# Design review: a nanobody against ribosomal protein L22

The site on 50S ribosomal protein L22 poses a mixed chemical problem. It offers the edge of a short strand, whose backbone can accept and donate hydrogen bonds, beside nonpolar side chains and several charged ones. A binder has to cover the greasy surface without stranding a polar group away from water. The binder here is a 125-residue nanobody, numbered sequentially rather than by an antibody scheme. All structures and binding outcomes below are computed predictions, not measurements.

Target sequence: MLRYAYKPKSSRNAKAYGYGLRISRKHSQEICRKLRGMRLDKAKKFLEDLLEKRVSLNGKYYTKAAGEILKLLKSAEKNAEAKGLELEKLFVHLSAHRGWTFRRPRRFKLRGQTQRITHIQVVLEER

Starting nanobody: DVQLVESGGGSVQAGGSLRLSCAASGKTDSINIMGWFRQAPGKEREGVAAGDMRQNIMYYADSVKGRFTVSLDNAENTVYLQMNSLKPEDTALYYCAAAKSDSDWEEYWKNPDYWGQGTQVTVSS

On the target, V55, S56 and L57 form the strand, K34, F46 and E52 lie in helices, and K53, R54, N58 and Y61 lie in loops. In the starting model, the binder's CDR2 and the framework just after it run along the strand, making backbone hydrogen bonds to target R54, S56 and N58. Each mutant is built on the working design, the best so far, and compared with it.

## 1. S103R

Binder S103, in CDR3, has no stable contact with the target. S103R versus the working design is predicted to be about equivalent. The arginine finds no partner either, so its extra length and charge probably just face solvent. The serine stays.

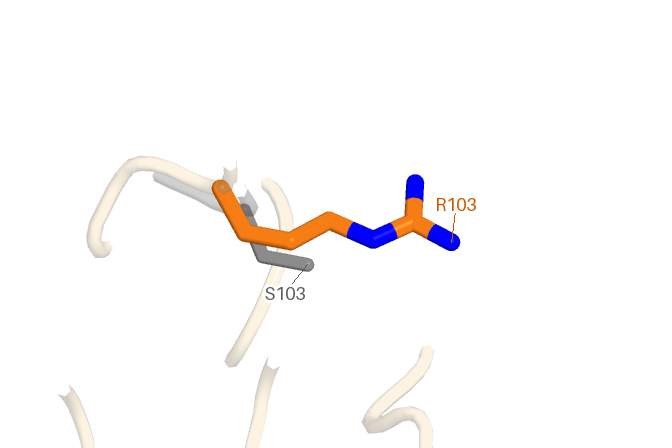
Close-up of S103R, with the old side chain gray and the new one orange; target residues, blue in these views, are too distant to be drawn here. These views use one predicted model apiece and draw its polar contacts as dashes; some don't hold up in repeat predictions, and the text doesn't count them.

## 2. N32Y

Binder N32 sits in CDR1, clear of the target. Against L22, N32Y makes for an essentially unchanged binder in the prediction. Tyrosine can bury a broad surface, but here it reaches nothing on the target, and the mutation is dropped.

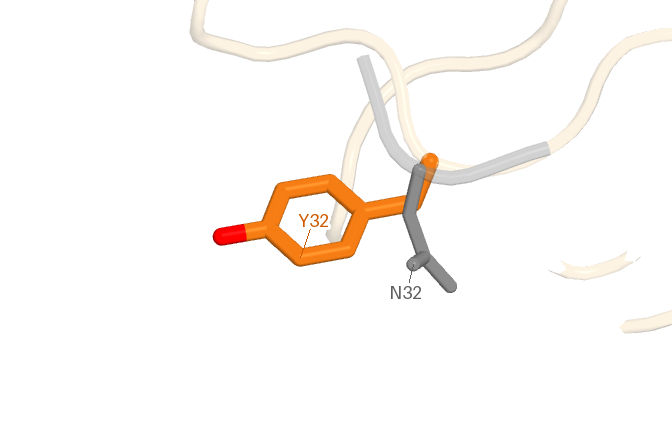
Close-up of N32Y, with no target residue near enough to draw.

## 3. I57V and M58S

In CDR2, binder I57 rests against target K34, F46 and L57, while binder M58 shares a backbone hydrogen bond with target S56. With both mutations, the nanobody is predicted to bind more tightly, and this mutant becomes the working design.

The valine still meets K34 and F46 but no longer reaches target L57. The serine keeps the backbone bond, and binder K65 loses its hydrogen bond to the backbone of target E52. These contacts do not explain the gain. Smaller side chains may let the strands settle together more easily, but neither mutation can be credited alone.

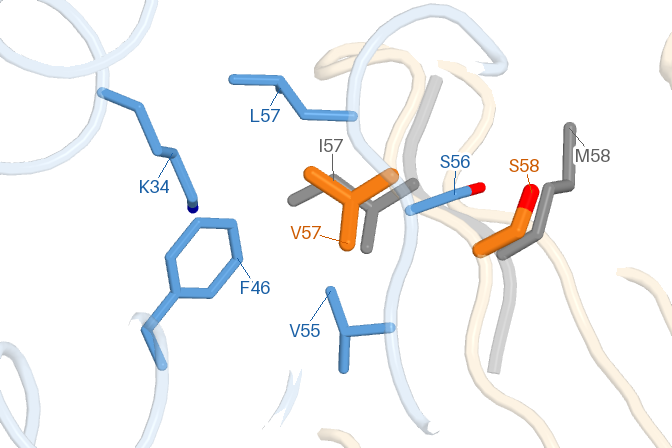
Close-up of I57V and M58S with target K34, F46, V55, S56 and L57.

## 4. V57T

Binder V57 lies against target K34 and F46, and threonine swaps one of its methyl groups for a hydroxyl. Computationally, the V57T mutant compares very unfavorably with the working design, and the model cannot place it reliably. Since the shape hardly changes, polarity is the likely cause: a hydroxyl beside a phenyl ring and the hydrocarbon stem of a lysine would give up water for little return. Valine stays.

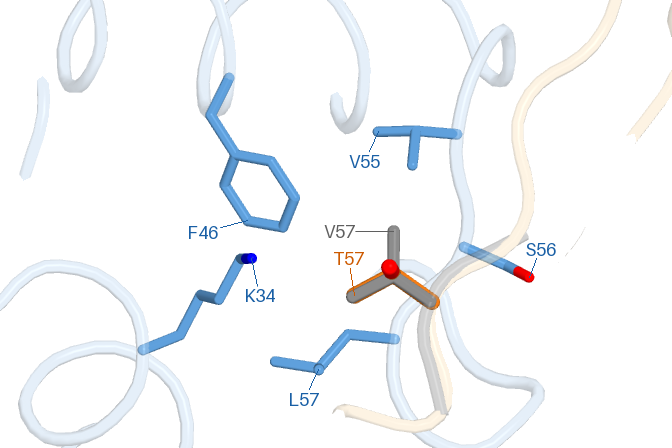
Close-up of V57T with target K34, F46, V55, S56 and L57.

## 5. V57L

Leucine puts a longer nonpolar side chain where binder V57 meets target K34 and F46. Set against the working design, V57L is predicted to be roughly equivalent. The leucine keeps those contacts and also reaches target L57, without evident benefit. The patch appears to accept some variation in aliphatic shape, and the working design keeps valine.

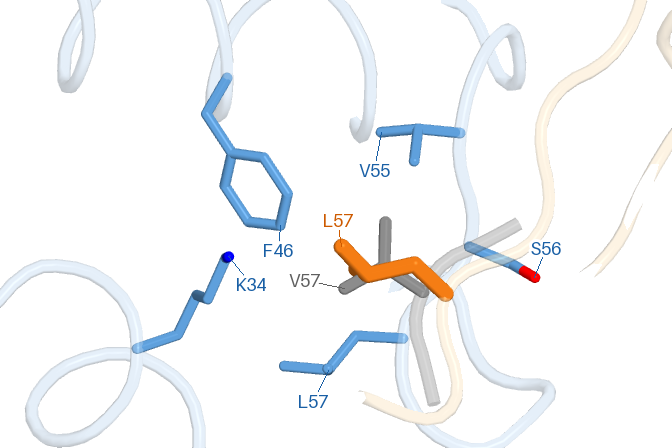
Close-up of V57L with target K34, F46, V55, S56 and L57.

## 6. V57K and Y59A

Binder V57 covers target K34 and F46, and binder Y59, also in CDR2, leans on target V55. Together, V57K and Y59A make for a far worse predicted binder, with no dependable docked arrangement. The lysine would bring a positive charge next to target K34, while the alanine would remove the ring that covers V55. Either or both could be responsible, and neither is kept.

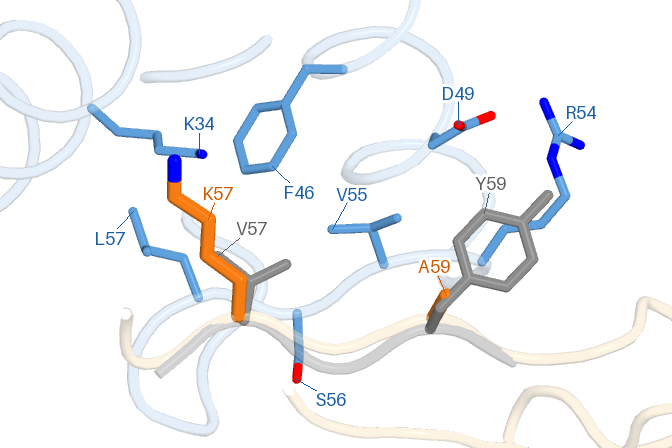
V57K and Y59A laid onto the working design's pose, with target K34, F46, D49, R54, V55, S56 and L57.

## 7. V57F

Phenylalanine offers an aromatic ring in place of binder V57's contact with target K34 and F46. With V57F, the nanobody is expected to bind much more loosely, and its position on the target becomes uncertain. Being nonpolar is apparently not enough. A rigid ring probably overfills a space that accommodates leucine, which could pry the paired backbones apart. The mutation is discarded.

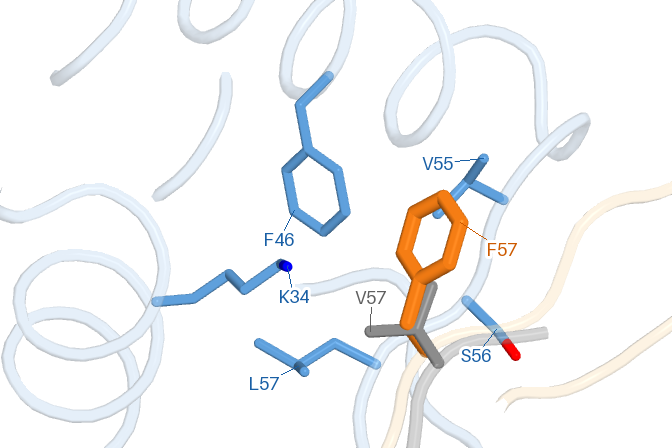
V57F laid onto the working design's pose, with target K34, F46, V55, S56 and L57.

## 8. V57D and S58L

Binder V57 touches target K34 and F46, and binder S58 bonds through its backbone to target S56. Computationally, the mutant carrying V57D and S58L falls far below the working design and yields no trustworthy complex. Aspartate might in principle pair with K34, but burying a carboxylate against F46 is likely to be costly, in keeping with the threonine result. The leucine's share cannot be separated out, and both mutations are dropped.

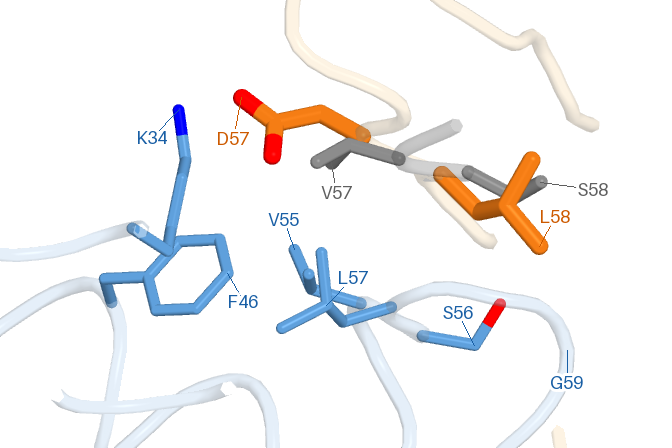
V57D and S58L laid onto the working design's pose, with target K34, F46, V55, S56, L57 and G59.

## 9. N56Q

Binder N56, in CDR2, nestles against target N58, with a backbone-to-backbone hydrogen bond and a further one involving a side chain. N56Q versus the working design is predicted to be weaker. Glutamine preserves the backbone bond and the close contact but loses the side-chain bond. Its extra methylene probably carries the amide out of position, so asparagine stays.

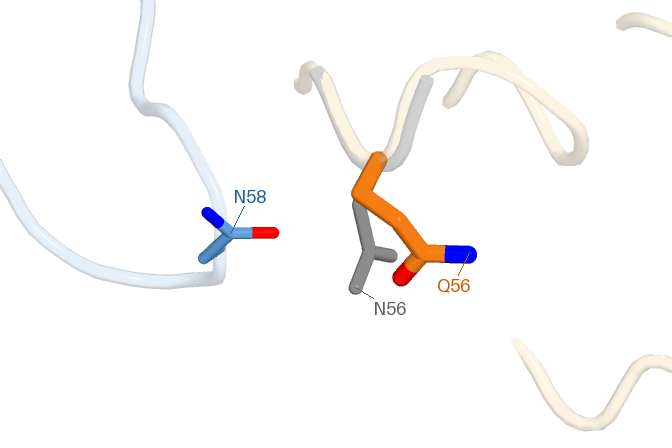
Close-up of N56Q with target N58.

## 10. N56F

Here a phenyl ring replaces the amide of binder N56, which touches and hydrogen-bonds to target N58. Against L22, N56F makes for a much worse binder in the model. The backbone bond and the close contact survive, but the side-chain bond is again missing. The steeper fall than with glutamine suggests that a bulky nonpolar group also suits this polar neighbor poorly. The mutation is not kept.

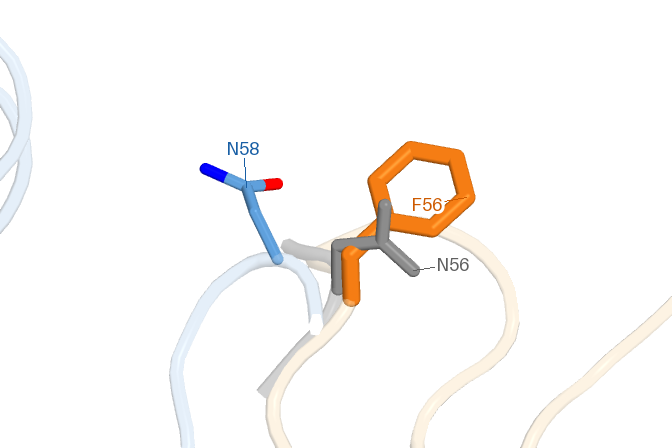
Close-up of N56F with target N58.

## 11. W105Y

Binder W105, in CDR3, makes no lasting contact with the target. With W105Y, the nanobody is predicted to bind more tightly, and the mutation enters the working design. The tyrosine does not engage the target either, and binder N56 loses its snug contact with target N58 while keeping its hydrogen bonds. The contacts leave the gain unexplained, though an indirect effect on the shape of CDR3 is possible.

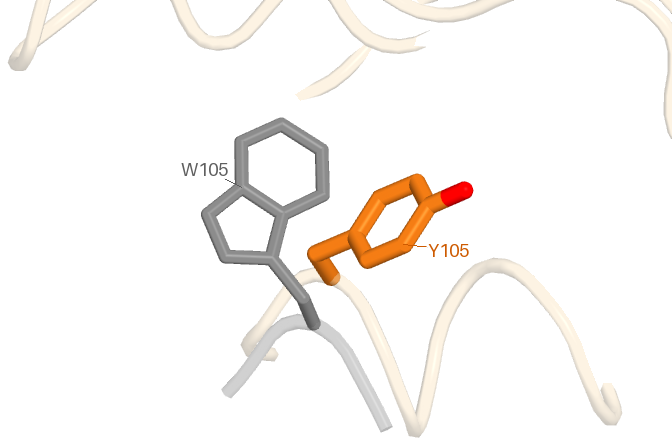
Close-up of W105Y, with no target residue near enough to draw.

## 12. N56S and S58H

Binder N56 hydrogen-bonds to target N58, and binder S58 pairs with the backbone of target S56. Computationally, the mutant with N56S and S58H compares very poorly with the working design, and no convincing binding mode emerges. Serine may be too short to replace the asparagine's side-chain bond, and histidine may crowd the strand pairing. The blame cannot be divided, and neither mutation is retained.

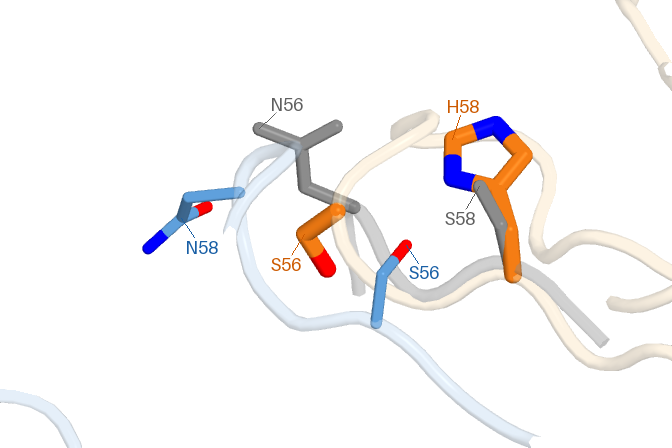
Close-up of N56S and S58H with target S56 and N58.

## 13. Y59D

Binder Y59 lies against target V55. Relative to the working design, Y59D is predicted to be far weaker, with no reliable placement on the target. Aspartate likely fails because it replaces a broad ring with a short charged group beside a nonpolar side chain, and nearby target R54 apparently offers no rescue. This fits the earlier mutant containing Y59A, which also lacks the ring. Tyrosine stays.

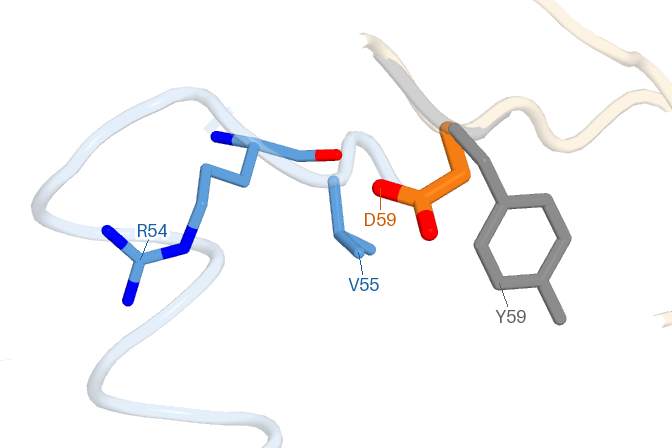
Y59D laid onto the working design's pose, with target R54 and V55.

## 14. Q55D

Binder Q55, in CDR2, hydrogen-bonds to target K34. Against L22, Q55D makes for a better predicted binder and joins the working design. The aspartate forms a salt bridge with K34, and binder N56 regains its close fit against target N58, although binder D62 loses its salt bridge to target R54. The new charge pair is the likely source of the gain: from this position, a carboxylate can presumably meet the lysine's charged tip without being buried against F46.

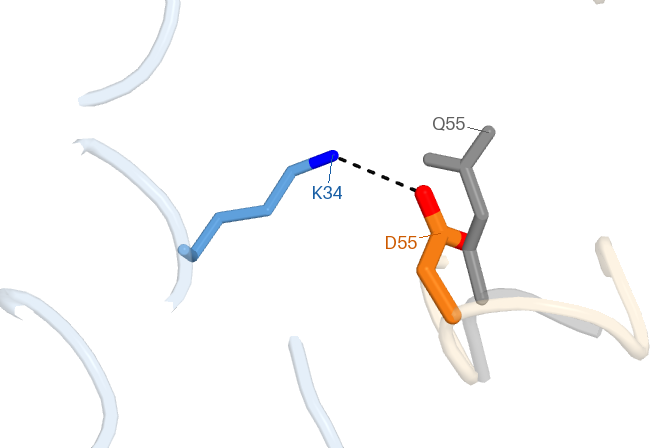
Close-up of Q55D with target K34.

## 15. I33Y

Binder I33, in CDR1, has no persistent contact with the target. With I33Y, the nanobody is predicted to bind more loosely. The tyrosine makes no stable target contact itself, although binder Y60 now touches target V55 and hydrogen-bonds to target S56. Those additions do not account for the decline; the larger ring may disturb the nanobody's own packing. Isoleucine stays.

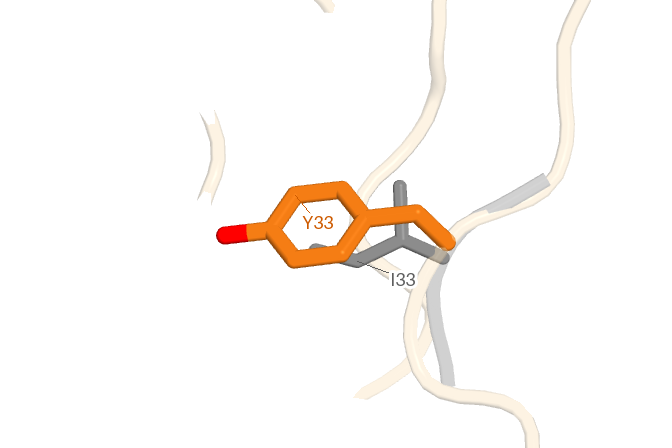
Close-up of I33Y, with no target residue near enough to draw.

## The resulting design and what the site asks for

The best design is mutant 14, which carries Q55D, I57V, M58S and W105Y. It is predicted to bind far better than the starting nanobody, and its interface is modelled with confidence.

Final nanobody: DVQLVESGGGSVQAGGSLRLSCAASGKTDSINIMGWFRQAPGKEREGVAAGDMRDNVSYYADSVKGRFTVSLDNAENTVYLQMNSLKPEDTALYYCAAAKSDSDYEEYWKNPDYWGQGTQVTVSS

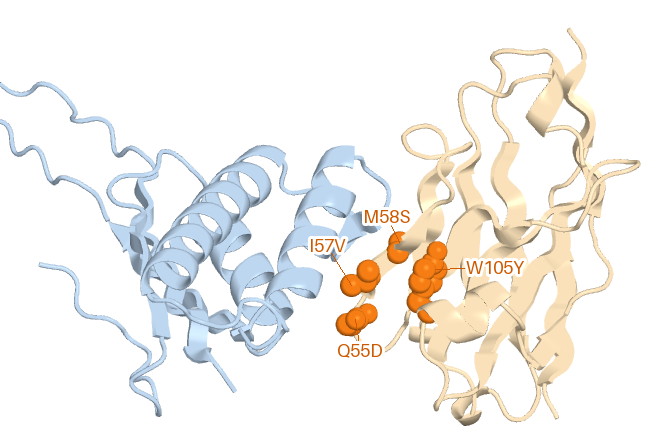
The final complex, with the target pale blue, the binder pale orange and the side chains that differ from the start shown as orange spheres.

The predictions favor a binder that pairs with the target's strand edge, with the backbones of binder N56, S58 and Y60 bonding to target N58, S56 and R54, respectively. Along that stretch of the binder, they favor aspartate at 55 to meet target K34, asparagine at 56 to bond with target N58, and valine or leucine at 57 against target K34 and F46. Tyrosine at 59 covers target V55. Serine at 58 and tyrosine at 105 belong to the favored design too, though the first is never tested alone and the second has no direct contact to explain it. In the framework, binder Y60 rests on target R54, and binder K65 forms a salt bridge with target E52 and touches K53, despite lying near the like-charged R54. Neither is varied here.

The predictions argue against polar or aromatic side chains at binder position 57, and probably charged ones too. They also disfavor longer or bulkier replacements at 56, trading the ring at 59 for an acid, and tyrosine at 33. Extra contacts alone do not guarantee a predicted gain; this site appears to reward side chains whose size and polarity match their immediate neighbors.